# Reworking a minibinder against the anti-sigma factor antagonist from Victivallis

The target is an anti-sigma factor antagonist from Victivallis, and the sequence shown may be one domain of it.

Target: MELDFKSENGVTVLTMSGRLDSATSGPAEQKISEELSRGGSWIVLMRDLEYVSSAGLRVFLLMAKRLRAAGGKLALAEPAPGVREVLDISGFSTIFTICGDLNDARTALQ

Binder, starting design: MSKVEKFFKKMGITDYDKDEVERGVAAKVVNEDGMFLIFVGNTLAFKDGDEEIIVDLDDEDADEELEEVKKIIDKRLSQ

Predicted structure:
């Protein structure tokens, strides 16, 4: 599981690559928590995210909670079909803004 | 009893799948007029229209946030 953080104009794009599962979720949550001091709104770019488990879904909930507490927003962008299905079945599409590409996610956060 | 089950009892929610709660799998408690409650493990997300509240039941301020969710639910149900 690799995490890449790029911030520009008050928006942080977190690119997640690999698998977000019970083994990788704890370390990922820790690293994300350290980076939340960047502030602003975030986009999780899921282009290279191959798999997400229930433990991984919890990471997104905790991100959203912390970002909202600081006045920011969270969007999810470019989930592969399998990951998108997990998000839909889990009810995340009722809670999160999920966009098919990064530019739409940037627009949604305005 | 798990933290999620304690919350459900506090809210008067009895129609839930106990096996899903014990496994910590994402689940939805369906509302009838646009309220949604989902959980993953001990983390809950509640939405009612524009009201969105996310509660980490493991946090020290969780009880305060749960009371806010309860107020919204009670208001909707008291009509």
């Amino acid at each position: 599981m690799e995490l890449d953080f790029k911030s520009e104009n008050g928006v942080t794009v977190l690119t997640m690559s690999g698998r977000l599962d019970s083994a990788t979720s704890g370390p990922a949550e820790q690293k994300i928590s350290e980076e939340l001091s960047r502030g602003g709104s975030w986009i999780v770019l899921m282009r290279d995210l191959e798999y997400v488990s229930s433990a991984g879904l919890r990471v997104f909930l905790l991100m959203a909670k912390r970002l909202r507490a600081a006045g920011g927003k969270l969007a999810l962008a470019e989930p592969a079909p399998g990951v998108r299905e997990v998000l839909d079945i889990s009810g995340f599409s009722t809670i999160f803004t999920i966009c098919g590409d990064l530019n739409d996610a940037r627009t949604a956060l305005q | 009893m798990s933290k999620v089950e304690k919350f459900f009892k506090k809210m008067g929610i009895t129609d839930y799948d106990k096996d899903e709660v014990e496994r910590g799998v994402a689940a939805k408690v369906v509302n009838e007029d646009g309220m949604f409650l989902i959980f993953v493990g001990n983390t809950l997300a509640f939405k009612d229209g524009d009201e969105e509240i996310i509660v980490d039941l493991d946090d020290e301020d969780a009880d305060e946030e749960l009371e806010e969710v309860k107020k919204i639910i009670d208001k909707r149900l008291s009509q």

Everything said here about structure and binding comes from computed models, and none of it has been measured.

## T to K at position 43, K to E at position 47, E to D at position 52

We begin on two neighboring strands of the binder. T43 hydrogen-bonded to the target's R58 and lay against R58 and L61. K47 rested on the target's I95. E52 paired with the target's R68 through its charge, and its backbone hydrogen-bonded there too.

Binding by this triple variant was predicted to trail that of the baseline by a wide margin, so the starting design stayed the baseline. The model found no trustworthy placement on the target, so there were no new contacts to read. One likely contributor is K43, which would put a positive charge near the target's positive R58, but the three replacements can't be separated.

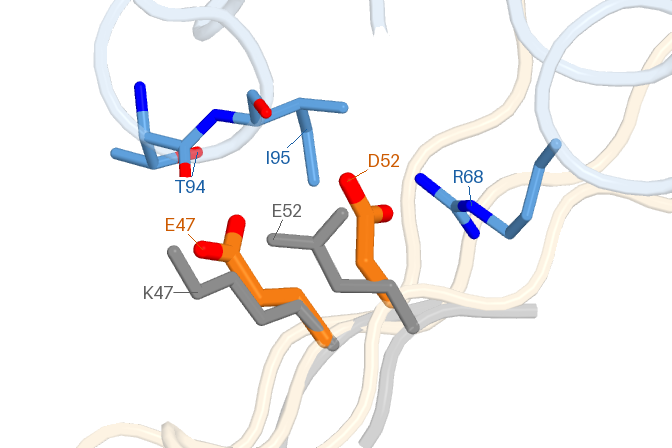
K to E at position 47 and E to D at position 52, laid onto the earlier design's pose, with the old side chains gray, the new ones orange, and the target's R68, T94 and I95 blue. The close-ups each come from a single predicted structure, whose polar contacts are dashed; the description keeps to bonds found in a majority of the models.

## I to Q at position 38, A to S at position 45, K to R at position 47

These three sat on the binder's central strands, facing an oily patch of the target. I38 touched the target's F92 and I95, while A45 and K47 both touched I95.

It was a variant whose predicted binding came out far weaker than that of the baseline, which was kept. Again the model offered no reliable pose. Q38 and S45 both brought polarity to an apolar patch, which probably hurt, though the share of each is unknown.

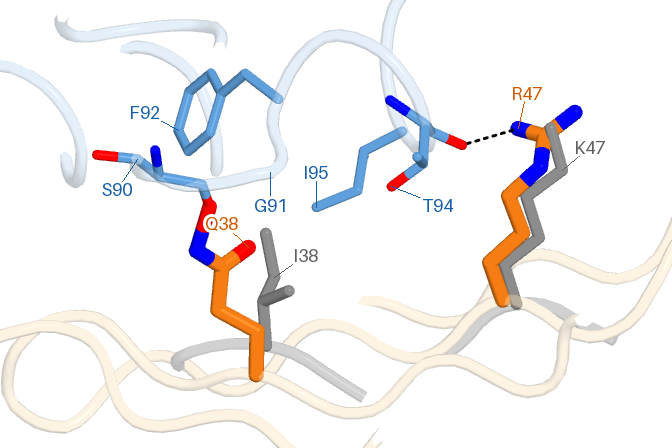
I to Q at position 38 and K to R at position 47, beside the target's S90, G91, F92, T94 and I95.

## V to K at position 40, T to E at position 43, A to W at position 45

V40, on strand 2, was the binder's busiest apolar residue: it touched the target's S54, L57, R58, L61 and F92. T43 held R58 and touched L61, and A45 lay on I95.

Binding verdict for the trio, as modelled: much worsened. The baseline stood. No dependable contacts remained to compare. The likeliest single reason is K40, a charged side chain in place of an apolar one among L57, L61 and F92, but the bulky W45 came along with it.

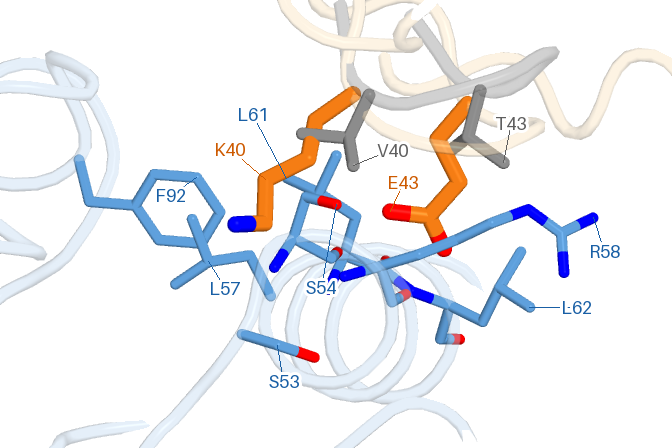
V to K at position 40 and T to E at position 43, laid onto the earlier design's pose, beside the target's S53, S54, L57, R58, L61, L62 and F92.

## F to Q at position 36, E to K at position 52, D to Q at position 58

F36, on strand 2, touched the target's T94. E52 paired with the target's R68, and D58, in a loop, paired with the target's R58.

The entry for this design read: predicted to be a badly impaired binder. The baseline did not change, and the model could not place the variant with any assurance. Two acidic residues facing arginines were gone, one of them replaced by a positive lysine, so lost charge attraction is a reasonable suspicion. What Q36 did by itself is hidden.

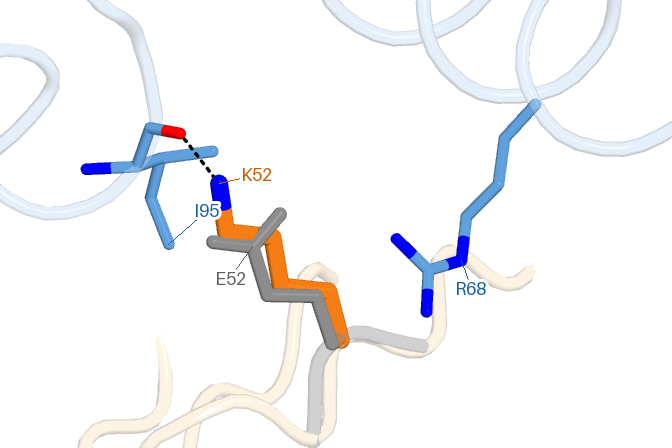
E to K at position 52, beside the target's R68 and I95.

## V to L at position 40, K to I at position 47, D to T at position 56

Here V40 gave way to another apolar residue, K47 lost its charge, and D56 on strand 4 lost its own. D56 had paired with the target's R58 and touched L62 and K65.

Judged against the baseline, this variant's computed hold on the target was far looser, and the baseline was retained. No believable pose emerged. Losing the negative charge of D56 beside R58 and K65 may have contributed, but the contacts can't tell us how much came from the other two.

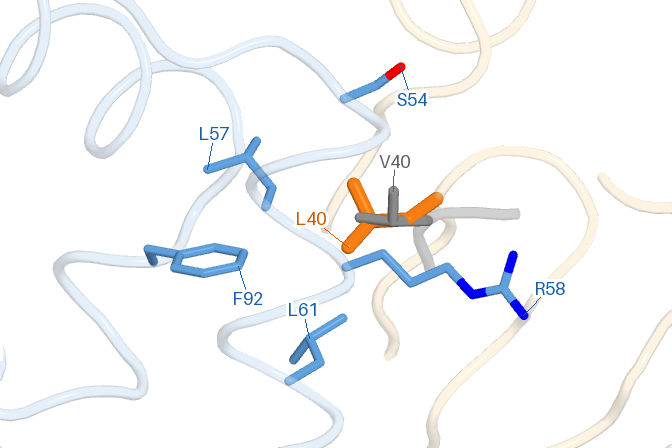
V to L at position 40, beside the target's S54, L57, R58, L61 and F92.

## T to S at position 43, K to R at position 47, E to K at position 65

Two of these were conservative: T43 to a smaller hydroxyl residue, and K47 to another positive one. The third reversed a charge. E65, on the binder's last helix, had paired with the target's K65.

Consider the trio together: it was predicted to worsen binding severely. The baseline carried on, and once more there was no reliable pose. The charge reversal is the plainest suspect, since it would set lysine against lysine, though the other two were never cleared.

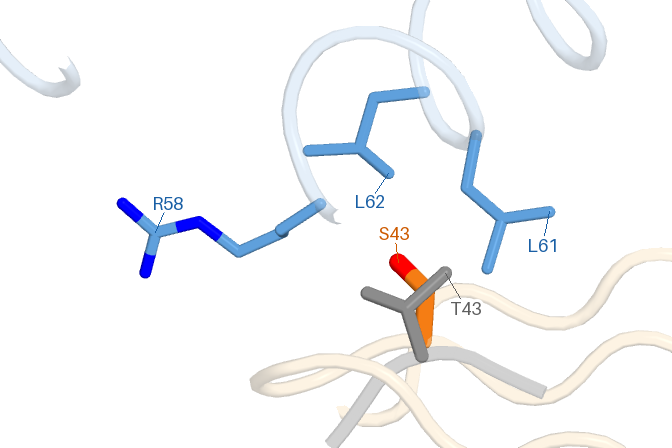
T to S at position 43, beside the target's R58, L61 and L62.

## K to P at position 47

Now a single replacement, which is easier to read. K47, on strand 3, rested against the target's I95.

Predicted binding by the K to P variant trailed that of the baseline, plainly but not as drastically as in the groups before it. The baseline was kept. No trustworthy contacts were available for P47. Proline lacks the backbone hydrogen that strands commonly use for pairing, so a disturbed strand is a fair inference.

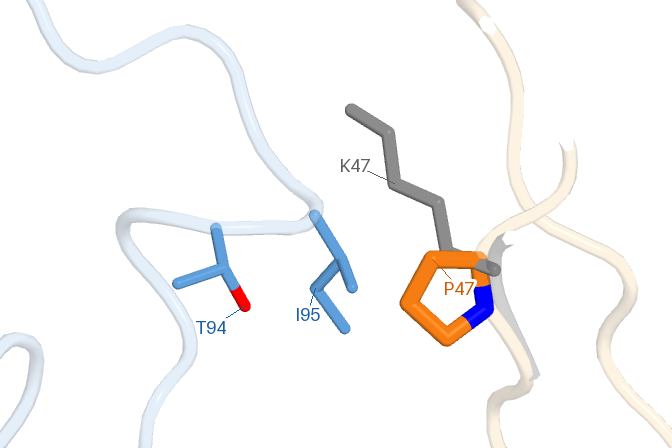
K to P at position 47, beside the target's T94 and I95.

## I to V at position 38

I38 sat on strand 2 against the target's F92 and I95. Valine is slightly smaller and just as apolar.

This variant's binding was predicted to be about on par with that of the baseline, and the baseline was left as it was. V38 kept F92 and I95 and also touched G91. The likely reason is simple: the apolar character survived, and the change in size was small.

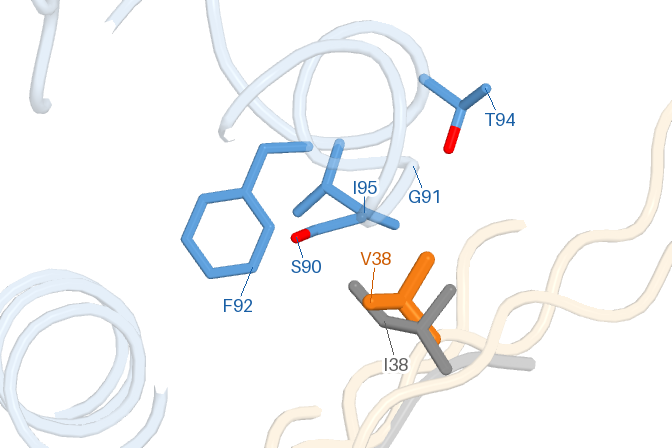
I to V at position 38, beside the target's S90, G91, F92, T94 and I95.

## F to N at position 36

F36, on strand 2, touched only the target's T94. Asparagine there is smaller and polar.

Binding verdict for F to N at position 36, as predicted: improved. This design became the new baseline. N36 still touched T94, and elsewhere the binder's K28 now reached the target's G91. A polar side chain may simply suit threonine better than a large aromatic ring does, but the contacts at position 36 barely changed, so they explain little.

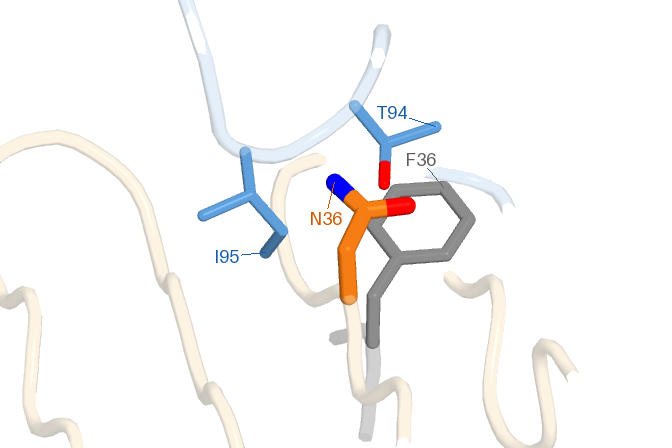
F to N at position 36, beside the target's T94 and I95.

## G to Q at position 41

G41 lay in the loop after strand 2 and had no steady contact with the target. Glutamine gave that spot a polar side chain.

The entry for this one read: predicted to be an improved binder. It was carried forward as the baseline. Q41 touched the target's S54, A55 and R58, its side chain hydrogen-bonded to S54, and its backbone hydrogen-bonded to R58. In exchange, V40 lost F92 and E52 lost its charge pairing with R68. The new contacts probably outweighed those losses.

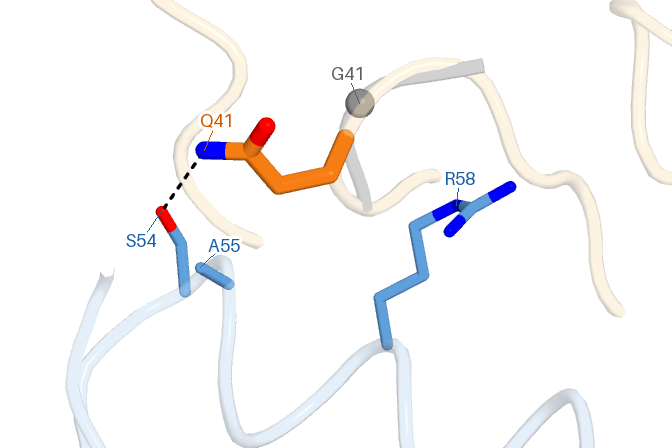
G to Q at position 41, beside the target's S54, A55 and R58.

## E to R at position 52

In this baseline, E52 still touched the target's R68 and hydrogen-bonded to it through its backbone. Arginine reversed the side chain's charge.

Judged against the baseline, the variant's predicted hold on the target was looser, and the replacement was dropped. R52 kept the backbone bond to R68, and its side chain gained a hydrogen bond to the backbone of I95 and contact with that residue. The binder's E51 now paired with R68, but K28 lost G91 and D50 lost its backbone bond to R68. Placing positive beside positive is the likely cost.

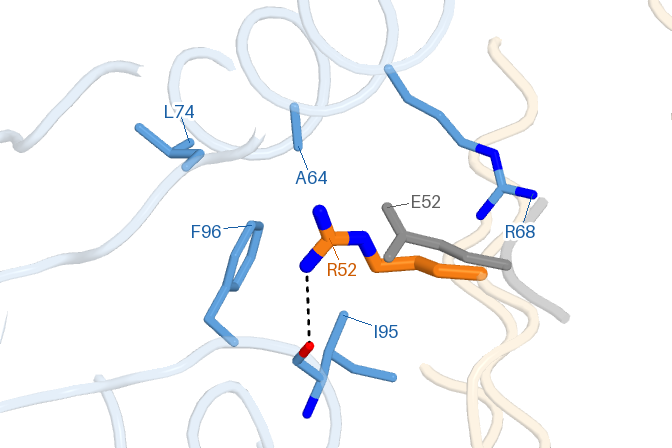
E to R at position 52, beside the target's A64, R68, L74, I95 and F96.

## E to D at position 51

E51, next door on strand 4, had no steady contact with the target. Aspartate kept the charge on a shorter side chain.

Consider this a replacement that was predicted to leave binding much as it was. The baseline remained. D51 had no steady contact either, which fits the small effect.

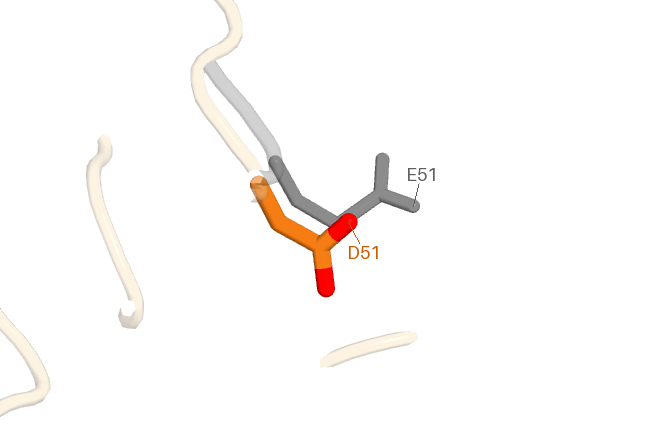
E to D at position 51, with no target residue close enough to be drawn.

## V to L at position 25, I to M at position 38, E to D at position 65

V25, in a loop, only grazed the target's S54. I38 now touched G91, F92 and I95, and E65 paired with K65.

Predicted binding by this trio trailed far behind that of the baseline, which was kept. This time the contacts could be read, and they looked mild: L25 still grazed S54, D65 still paired with K65, and M38 lost only G91. That is too little to explain so large a drop.

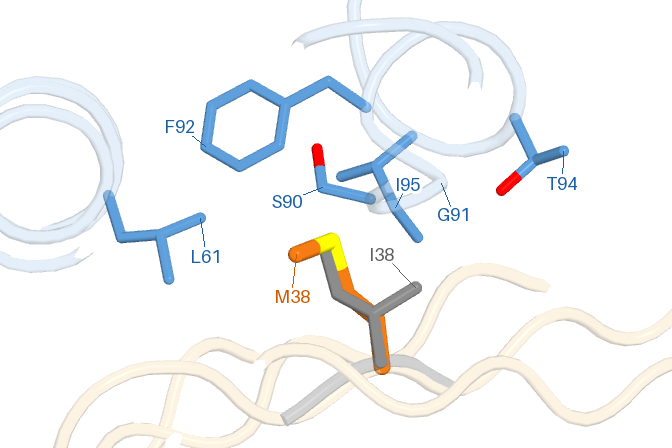
I to M at position 38, beside the target's L61, S90, G91, F92, T94 and I95.

## A to P at position 26, K to I at position 28, V to I at position 29

These clustered around the start of the binder's first strand. A26 touched the target's S90, K28 touched G91, and V29 had no steady contact.

It was a variant whose binding was predicted to be far stronger than that of the baseline, and all three replacements were carried forward. P26 still met S90, I28 still met G91, and I29 still had no steady contact. E52 regained its charge pairing with R68, while V40 lost L57 and Q41 lost its hydrogen bond to S54. Swapping a charged lysine for an apolar isoleucine near G91 may have helped, but the credit belongs to the group.

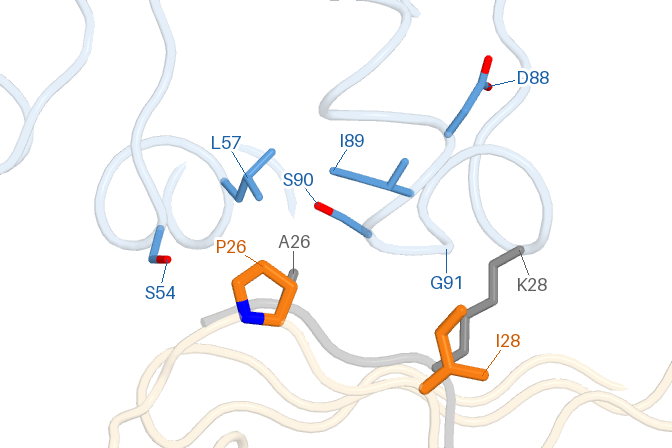
K to I at position 28 and A to P at position 26, beside the target's S54, L57, D88, I89, S90 and G91.

## E to D at position 65

This replacement had appeared in a group earlier; here it stood alone. E65 paired with the target's K65 from the last helix.

Binding verdict for E to D at position 65, as modelled: about steady. The baseline stayed put. D65 kept the charge pairing, the likely reason for the small effect, although I54 lost its contact with A64. That shifts suspicion for the earlier drop toward V25 and I38, with the caution that the baseline had since changed.

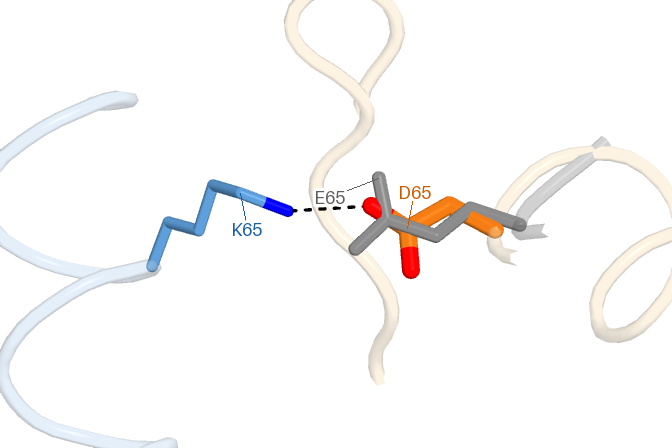
E to D at position 65, beside the target's K65.

## A to V at position 45, D to L at position 58, E to Q at position 65

A45 touched the target's L61 and I95. D58 no longer had a steady contact, and E65 still paired with K65.

The entry for this trio read: predicted to be a severely impaired binder. The baseline was unchanged. V45 kept both its contacts, L58 just grazed R58, and Q65 replaced the charge pairing with a hydrogen bond. N36 exchanged its packing on T94 for a hydrogen bond, I38 lost F92, and E52 lost its pairing with R68. Removing two negative charges near a basic surface may have contributed.

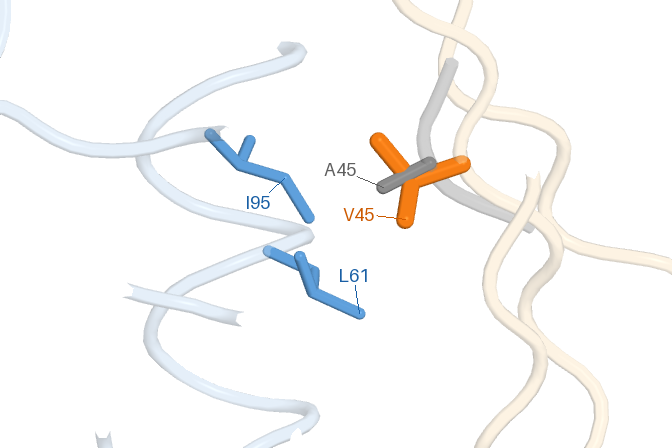
A to V at position 45, beside the target's L61 and I95.

## I to L at position 38, A to M at position 45, V to W at position 55

I38 touched G91, F92 and I95; A45 touched L61 and I95; V55, on strand 4, only grazed K65. All three replacements stayed apolar.

Judged against the baseline, this variant's predicted hold was far looser, so the baseline stood. The model gave no reliable placement. Extra bulk from M45 and W55 is a possible cause, but nothing here isolates it.

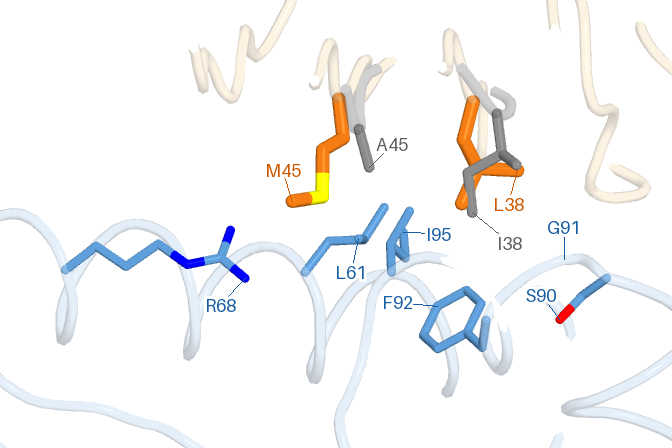
I to L at position 38 and A to M at position 45, beside the target's L61, R68, S90, G91, F92 and I95.

## The design that came out ahead

The best predicted design carried P26, I28, I29, N36 and Q41, and its predicted binding was far stronger than that of the starting design.

Final design: MSKVEKFFKKMGITDYDKDEVERGVPAIIVNEDGMNLIFVQNTLAFKDGDEEIIVDLDDEDADEELEEVKKIIDKRLSQ

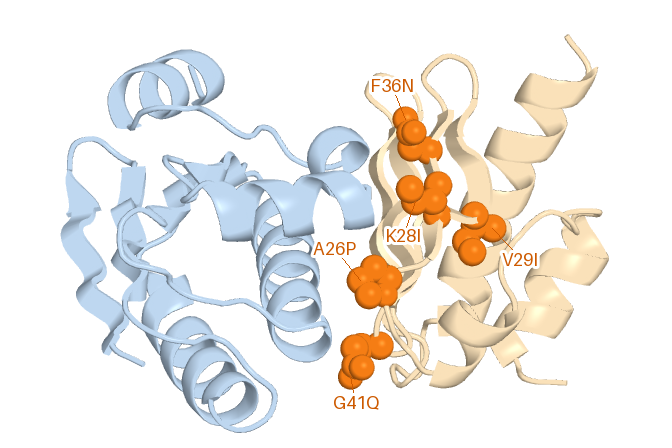
The whole final complex, with the target pale blue, the binder pale orange, and the side chains that differ from the start shown as orange spheres.

## What this target wants from a binder

The predictions favor an apolar center with acidic residues around it. At the center, I38, V40 and A45 meet the target's L61, G91, F92 and I95. Position 38 tolerated valine; glutamine, methionine and leucine there appeared only in losing groups. Small, apolar A45 is the safe choice, since serine, tryptophan, valine and methionine all came in losing groups too.

Around that center, the target's R58, K65 and R68 favor negative partners: D56, E65 and E52. Arginine at position 52 was predicted to be worse on its own, and aspartate at position 65 was nearly neutral. Avoid putting positive charge at these positions.

At the edges, the predictions favor polar N36 beside T94 and Q41 beside S54, A55 and R58. P26, I28 and I29 are best kept together, because their benefit was never divided. T43, which holds R58, is best left alone, as is K47, where proline was predicted to hurt. Position 51, out of reach of the target, mattered little when its charge was kept.